The surface that this nanobody covered on sorting nexin-22, from Sauria, consisted mainly of a helical face and a neighboring proline-rich loop, with strand residues at one edge. Both the structures and the effects on binding described here came from computation, and none was measured in an experiment.

Target sequence: MGGAGSPVFKVEVLYNGRKHAIEKRYSEFHALHKRIKKLCKVPDFPPKRVPNWMTKVLEQRRQGLEVYIQGVVYYNEELPKEVLDFLKLRHGYQDPKGSSLA

Starting nanobody: QVQLQESGGGLVQAGGSLRLSCAAAGRTSGVVQYGWFRQAPGKEREFVGTMIVFTGRTYYADSVKGRFIISRDNAKNTVYLQMNSLKPEDTAVYYCAAGKAFSYEAEEYKYWGQGTQVTVSS

Predicted complex (target, then binder):
């Protein structure tokens, strides 16, 4: 149980009319929360524990983290750079929508 | 600081429909979800469903899935529970609740309305 890396959670947020997806570990979300809770409006951080049913724990945790970060984006007109960096939004010169086509 | 008030409860025959309303007032910043719970006499409070404020996505208990629909009027800051195909087992006091973190657990909802009685007769 402790031998494998901790799970990553894929979450989506809507920012400036565009959908963004990121993958981060619970601890990475928690570290972000600790930094930004003094900088902007944030929801309560989702509890780590869930009721007795371990088979659905990861999905419930993913939902909680997704709603958390969606709330950070929703309740702030301007986001701290820490949030933008966490979401990998255009803080630097990266453009995910270039000319690529599958 | 969030005030919630339910309305629309009453008596309805089995197979019928009823729509509950929950008016939210006060400082709603930081609320991420509005949920509905119910409690029948002699039973524990039961999760019914919840809606995420910013996406409108809904989640339901299996016992009501397909029969109950949560919706919201953002302009009126009001959340609705449309209850269709009602059964005597749906008889309960229904509570609106608001939470600042996503959860199905009542303990994670910070604000509660007073409840509205729904009685489904056979």
């Amino acid at each position: 149980m402790g031998g494998a890396g901790s799970p990553v959670f894929k979450v989506e947020v809507l920012y400036n009319g565009r959908k963004h997806a990121i993958e981060k570990r619970y601890s990475e979300f928690h570290a972000l929360h600790k930094r930004i809770k003094k900088l902007c409006k944030v929801p309560d951080f989702p509890p780590k524990r869930v009721p007795n049913w371990m088979t659905k724990v990861l999905e419930q945790r993913r939902q909680g983290l997704e709603v958390y970060i969606q709330g950070v984006v929703y309740y702030n007109e301007e986001l701290p750079k820490e949030v933008l960096d966490f979401l990998k939004l255009r803080h630097g010169y990266q453009d995910p929508k270039g000319s690529s086509l599958a | 600081q969030v005030q919630l008030q339910e309305s629309g409860g009453g008596l309805v025959q089995a197979g019928g429909s009823l729509r509950l309303s929950c008016a939210a007032a006060g400082r709603t910043s930081g609320v991420v979800q509005y949920g509905w719970f119910r409690q029948a006499p002699g039973k524990e409070r039961e999760f019914v469903g919840t809606m995420i404020v910013f996406t409108g996505r809904t989640y339901y208990a299996d016992s009501v899935k397909g029969r109950f629909i949560i919706s919201r009027d953002n302009a009126k800051n009001t959340v609705y529970l449309q209850m269709n195909s009602l059964k005597p087992e749906d008889t309960a006091v229904y509570y609106c609740a608001a939470g600042k973190a996503f959860s199905y657990e009542a303990e994670e909802y910070k604000y509660w309305g007073q409840g509205t009685q729904v009685t489904v007769s056979s």

Residues are numbered sequentially along each chain, without an antibody numbering scheme. The target's helical face ran from Q60 to Y75, the loop from K41 to R49, and the strand edge included E12 and L14. Every substitution was made in the binder, and each design was built on and compared with the best one so far, called the working design.

## Design 1: T55L/A101F

In the starting binder, T55 in CDR2 only grazed target Q70, and A101 in CDR3 lay against target D44. The T55L/A101F form was predicted to grip the target more tightly and became the working design. L55 settled against Q70 and F101 against target P46 and P47, although binder K100 lost its backbone hydrogen bond to D44. Aromatic rings stack well on prolines, a plausible source of the gain, but this pair alone could not assign credit.

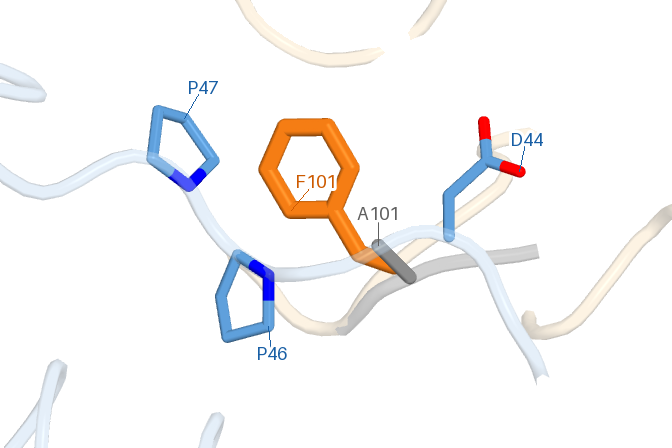
A101F beside target D44, P46 and P47, with the old side chain in gray, the new one in orange and target residues in blue. Here and below, any dashes link polar atoms that lie close in one sampled model; the discussion ignores those that don't recur across predictions.

## Design 2: I52T/S103T

I52 in CDR2 rested on target V67, while S103 in CDR3 brushed target Q60. Placed in the working design, I52T/S103T shifted predicted binding favorably, and both were kept. Each threonine made the same contact as its predecessor, but binder V32 now reached V67 and binder L55 reached target L14. The smaller residue at 52 may have let its neighbors settle closer, though neither substitution was tested alone.

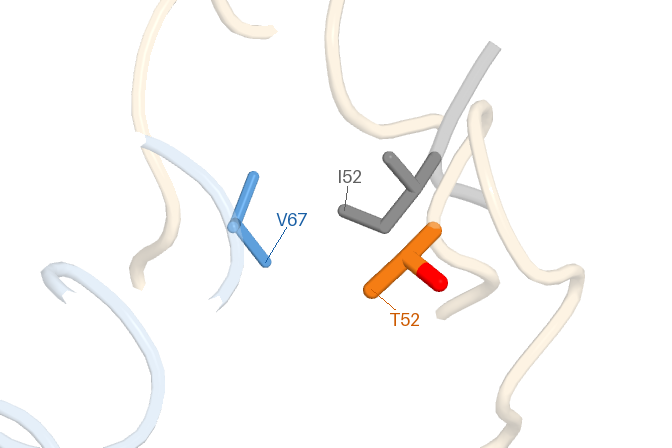
I52T beside target V67.

## Design 3: F102M/Y104H

In CDR3, F102 covered target Q63, G64 and V67, and Y104 leaned on target Q60 and Q63, hydrogen-bonding to the latter. In this model, F102M/Y104H appeared to leave the binder worse at binding, and the pair was dropped. M102 kept the same partners, but H104 scarcely reached either glutamine and made no hydrogen bond. Histidine's shorter reach or methionine's lack of a flat ring could have been responsible.

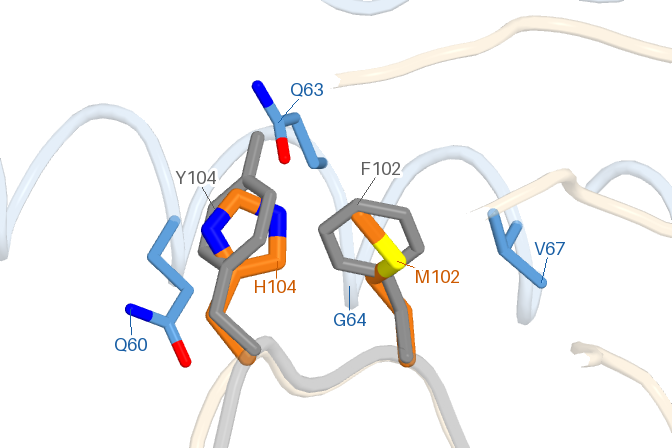
F102M and Y104H beside target Q60, Q63, G64 and V67.

## Design 4: T52V/F102L

Binder T52 and F102 both touched target V67, with F102 also spanning Q63 and G64. When T52V/F102L was introduced, predicted binding declined, so the working design stood. Both new residues kept those partners and binder K100 regained its backbone bond to target D44, but binder V32 and L55 lost target V67 and L14, respectively. Touching the same residues did not guarantee the same fit, perhaps because leucine is less flat than phenylalanine.

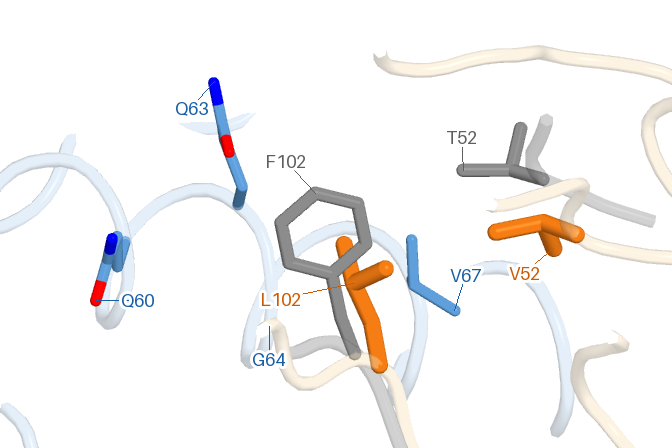
T52V and F102L beside target Q60, Q63, G64 and V67.

## Design 5: L55I

Binder L55 lay between target L14 and Q70. The L55I form was predicted to grip about as tightly and was not adopted. I55 held Q70 but lost L14, and binder F101 slipped off target P46. Neither lost contact seemed essential here.

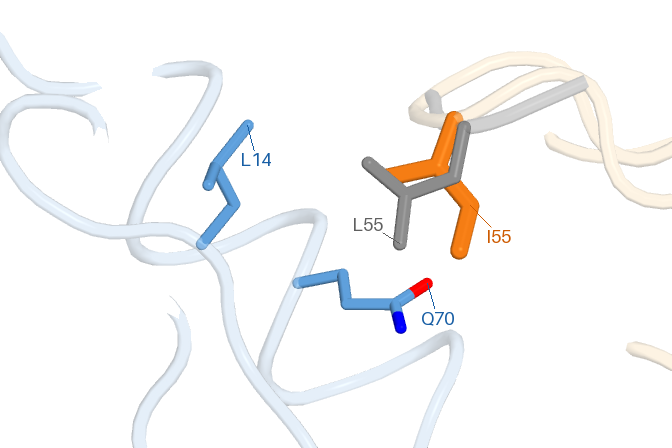
L55I beside target L14 and Q70.

## Design 6: Y59W/Y104R

Y59 in CDR2 and Y104 in CDR3 both pressed on target Q63, with Y104 adding its hydrogen bond and a contact with Q60. Y59W/Y104R shifted predicted binding sharply for the worse and was discarded. W59 and R104 only skimmed their partners, and binder T52 came away from target V67. The tyrosines probably fitted these glutamines in a way that a bulkier ring and a flexible, charged chain together could not.

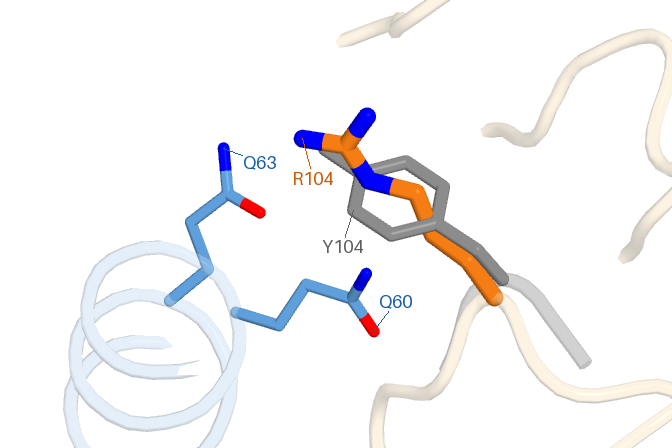
Y104R beside target Q60 and Q63.

## Design 7: F54V/E108S

F54 in CDR2 spread across target V67, Q70, G71, Y74 and Y75, and E108 in CDR3 formed a salt bridge with target R49. F54V/E108S appeared to leave the modelled binder worse at binding and was set aside. V54 reached only Q70 and Y74, S108 had no lasting partner, and binder L55 lost target L14. New contacts from CDR1 to Y75 did not compensate. Valine was probably too small for this broad patch, though the lost salt bridge could also have mattered.

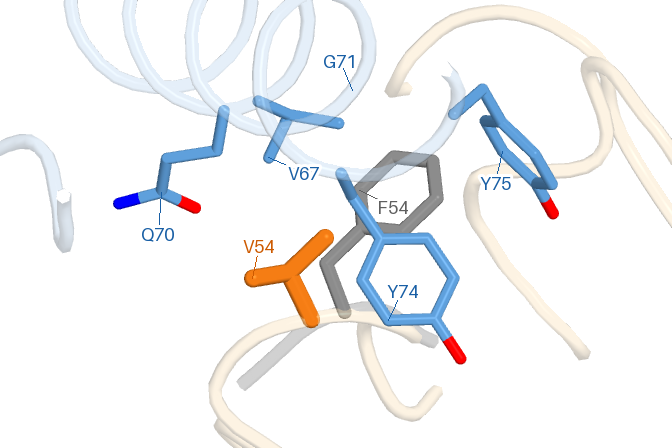
F54V beside target V67, Q70, G71, Y74 and Y75.

## Design 8: R57H/E108N

R57 in CDR2 formed salt bridges with target E12 and E66, as binder E108 did with target R49. With R57H/E108N introduced, predicted binding held roughly steady, and the working design was retained. Neither new residue kept a stable contact, while binder E105 gained a hydrogen bond to target Q60. Salt bridges exposed to water often contribute little, which may have applied here and made F54V the likelier cause of the previous decline.

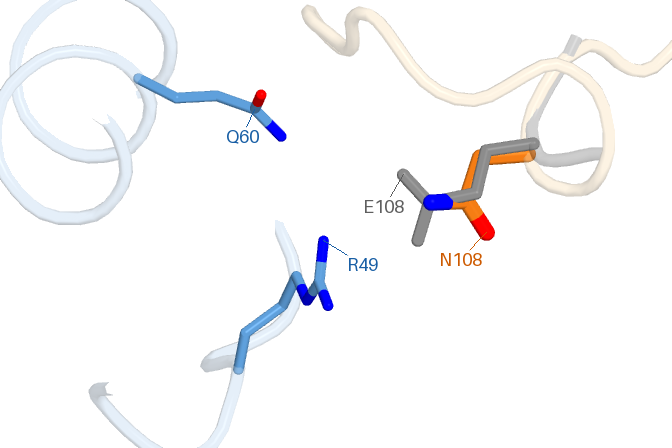
E108N beside target R49 and Q60.

## Design 9: L55T

This substitution restored the starting threonine in place of binder L55, which touched target L14 and Q70. The L55T form was expected to grip about as tightly, and leucine stayed. T55 kept only Q70, while binder F54 picked up target P43. Position 55 thus looked tolerant, pointing to A101F as the main contributor in the first design.

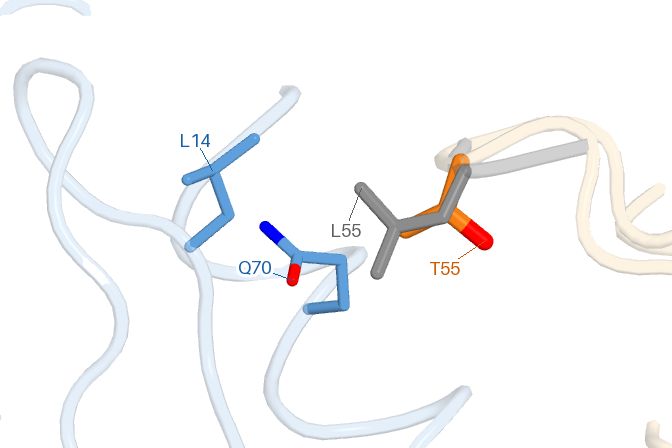
L55T beside target L14 and Q70.

## Design 10: S29E/Y59D

S29 in CDR1 hydrogen-bonded through its backbone to target Y75, and binder Y59 lay on target Q63. S29E/Y59D moved predicted binding unfavorably and was not kept. E29 rested against target K41 without forming a salt bridge, and D59 had no steady partner. Binder L55 traded target L14 for E66, and binder F102 added target Q60. Losing the ring at 59, or putting a negative charge near the acidic E66, may have been the cost.

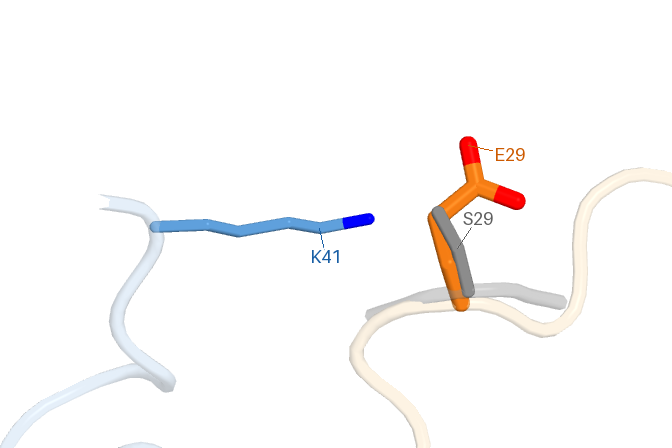
S29E beside target K41.

## Design 11: S29M/E105D

Binder S29 had its backbone bond to target Y75, while E105 in CDR3 hardly met target R49. In the model, S29M/E105D left the binder no better or worse at binding, so neither was carried forward. M29 lay against target K41 and Y75, D105 made no stable contact, and binder F102 added target Q60. Methionine's flexibility may have limited the value of its contacts, or D105 may have offset a gain.

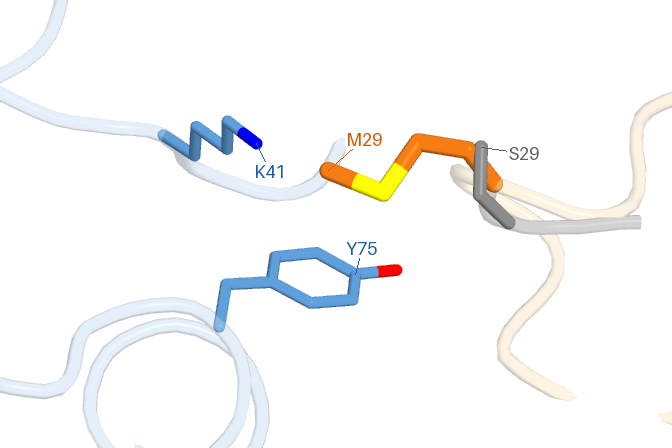
S29M beside target K41 and Y75.

## Design 12: F101S/E108G

Binder F101 sat on target P46 and P47, and binder E108 paired with target R49. When F101S/E108G was introduced, predicted binding fell steeply, and the pair was rejected. S101 merely brushed P47, and G108 lost hold of the target. Since the R49 salt bridge had seemed dispensable in design 8, the missing ring was the likelier cause, although glycine could also have loosened CDR3.

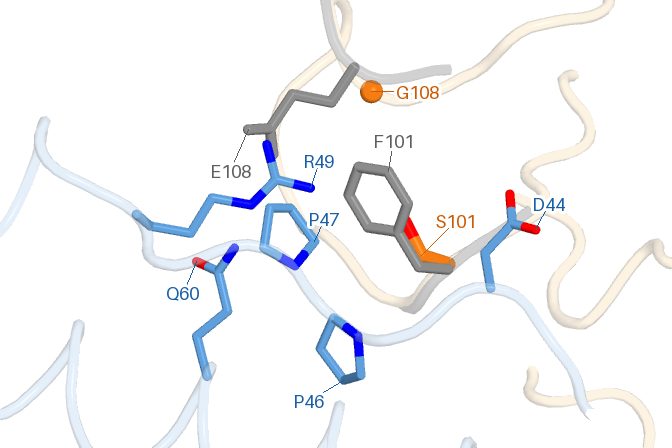
F101S and E108G beside target D44, P46, P47, R49 and Q60.

## Design 13: K100R/F102G

In CDR3, K100 lay along target D44, and F102 covered target Q63, G64 and V67. The K100R/F102G form was predicted to grip far less tightly and was dropped. R100 gained a salt bridge to D44 and binder Q33 a hydrogen bond to Q63, but G102 was left almost clear of the helix. The new polar bonds apparently could not replace a large buried side chain.

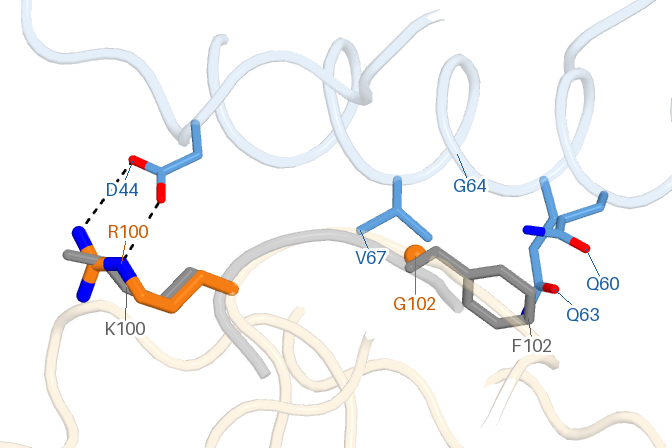
K100R and F102G beside target D44, Q60, Q63, G64 and V67.

## Design 14: S29F

Binder S29 met the target through its backbone bond to Y75. S29F shifted predicted binding favorably and joined the working design. F29 lay against target K41 and Y75, and as the only substitution it could take the credit. Methionine had reached the same partners, so the advantage plausibly came from a rigid ring that suited both the tyrosine and the hydrocarbon stem of the lysine.

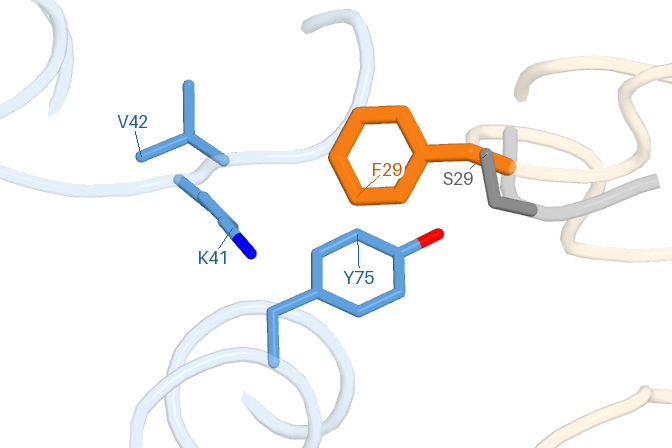
S29F beside target K41, V42 and Y75.

## Design 15: R57Y/F102S

Binder R57 formed a salt bridge with target E66, and binder F102 spanned target Q63, G64 and V67. R57Y/F102S appeared to make the modelled binder much worse at binding and was discarded. Y57 hydrogen-bonded to target E12, S102 lost G64, and binder Y59 left Q63. Given the earlier tolerance of R57H, the small, polar serine was the more probable cause.

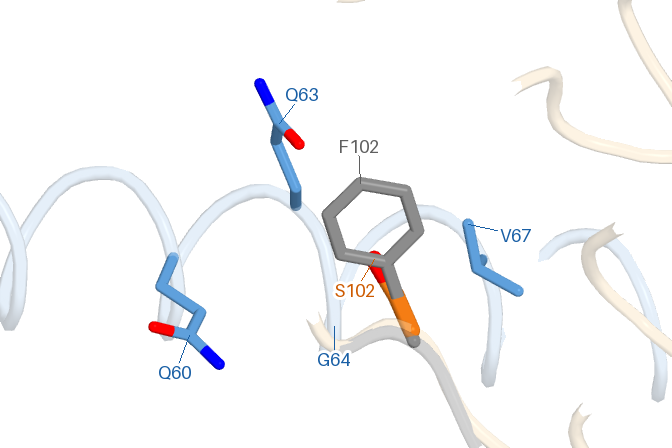
F102S beside target Q60, Q63, G64 and V67.

## Design 16: F102Y

This design added only a hydroxyl to binder F102, the ring over target Q63, G64 and V67. With F102Y in place, predicted binding declined, and phenylalanine stayed. Y102 kept those partners, added target Q60 and hydrogen-bonded to Q63, while binder Y59 lost its contact with Q63. The hydroxyl may have been costly to bury or may have disturbed Y59. More contacts did not mean better predicted binding.

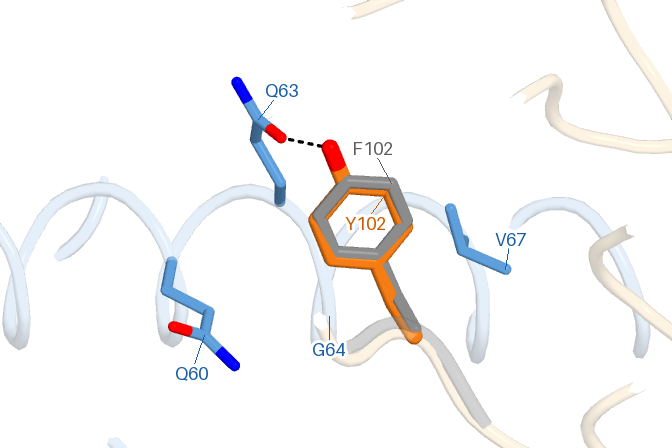
F102Y beside target Q60, Q63, G64 and V67.

## Design 17: F102A/T103L

Binder F102 rested on target Q63, G64 and V67, whereas its neighbor T103 only grazed target Q60. The F102A/T103L form was computed to grip much less tightly and was not kept. A102 lost G64, while L103 reached target P47 and Q60. Among other shifts, binder R57 came close to the like-charged target R62. Added bulk at 103 apparently could not stand in for the ring at 102.

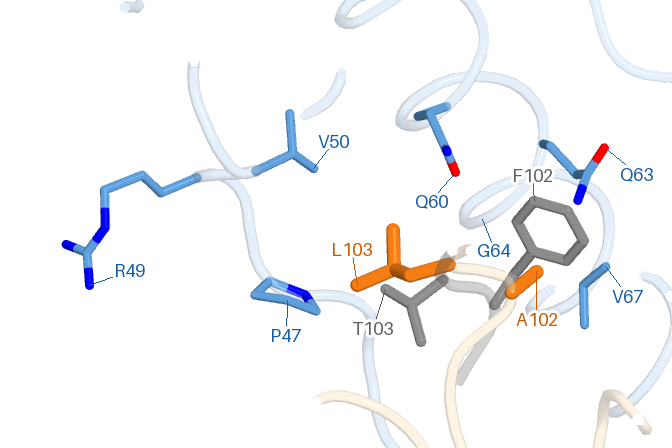
F102A and T103L beside target P47, R49, Q60, Q63, G64 and V67.

## Design 18: Y59H/E108Q

Binder Y59 leaned on target Q63, and binder E108 held its salt bridge to target R49. Y59H/E108Q shifted predicted binding unfavorably, leaving the working design unchanged. H59 hydrogen-bonded to Q63 instead of lying against it, Q108 made only glancing contacts, and binder F102 added target Q60. Because a similar amide at 108 had been tolerated, losing the tyrosine seemed the likelier explanation.

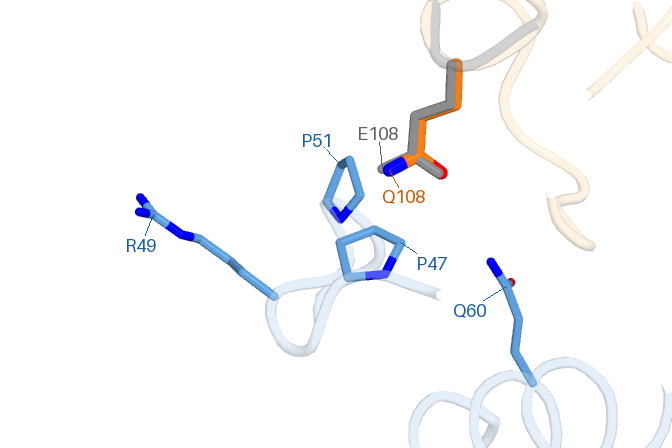
E108Q beside target P47, R49, P51 and Q60.

## Design 19: F101A

Binder F101, which lay on target P46 and P47, was returned to the starting alanine. In this model, F101A left the binder far worse at binding, so phenylalanine was retained. A101 scarcely reached either proline. This single substitution isolated the value of F101 and supported the idea that covering the prolines drove the first design's gain.

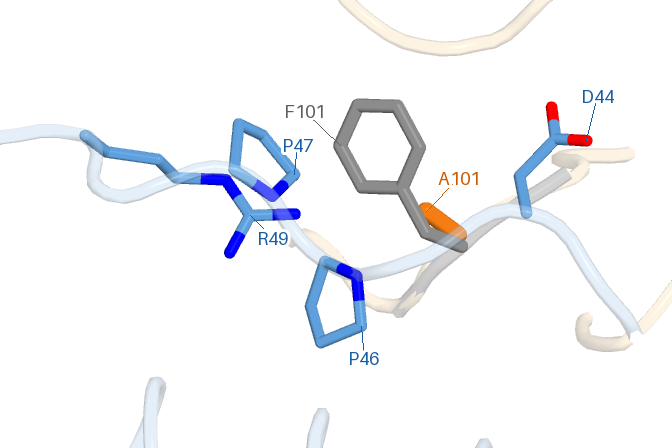
F101A beside target D44, P46, P47 and R49.

## The resulting binder

The best overall was design 14, carrying S29F/I52T/T55L/A101F/S103T. It was predicted to bind far better than the starting nanobody, and its interface was modelled with confidence.

Final sequence: QVQLQESGGGLVQAGGSLRLSCAAAGRTFGVVQYGWFRQAPGKEREFVGTMTVFLGRTYYADSVKGRFIISRDNAKNTVYLQMNSLKPEDTAVYYCAAGKFFTYEAEEYKYWGQGTQVTVSS

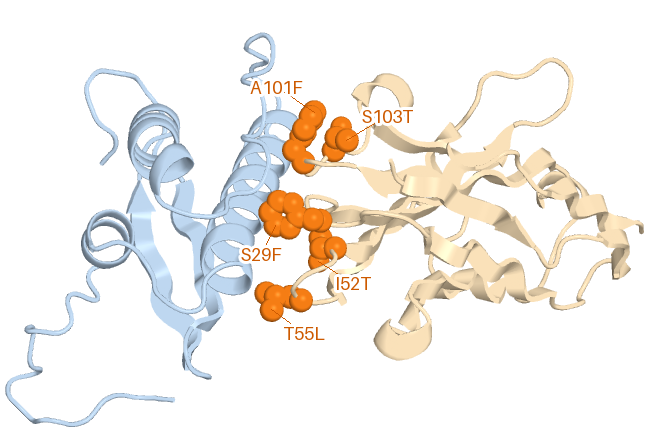
The whole final complex, with the target in pale blue, the binder in pale orange and side chains that differ from the start as orange spheres.

The predictions favored aromatic rings spread over the target's helical face and loop. Single substitutions supported phenylalanine at binder 101 on target P46 and P47, at 102 over Q63, G64 and V67, and at 29 against K41 and Y75. Position 102 looked especially exacting, since every design that altered it fared worse, even with tyrosine. Paired substitutions suggested, less firmly, keeping binder F54 on the patch from target V67 to Y75, and binder Y59 and Y104 around target Q63. Threonines at binder 52 and 103 were favored as a pair.

Binder position 55 accepted leucine, isoleucine or threonine, and the salt bridges from binder 57 and 108 appeared dispensable. What the predictions argued against was shrinking the interface rings, or giving up their close fit in exchange for an extra hydrogen bond or salt bridge.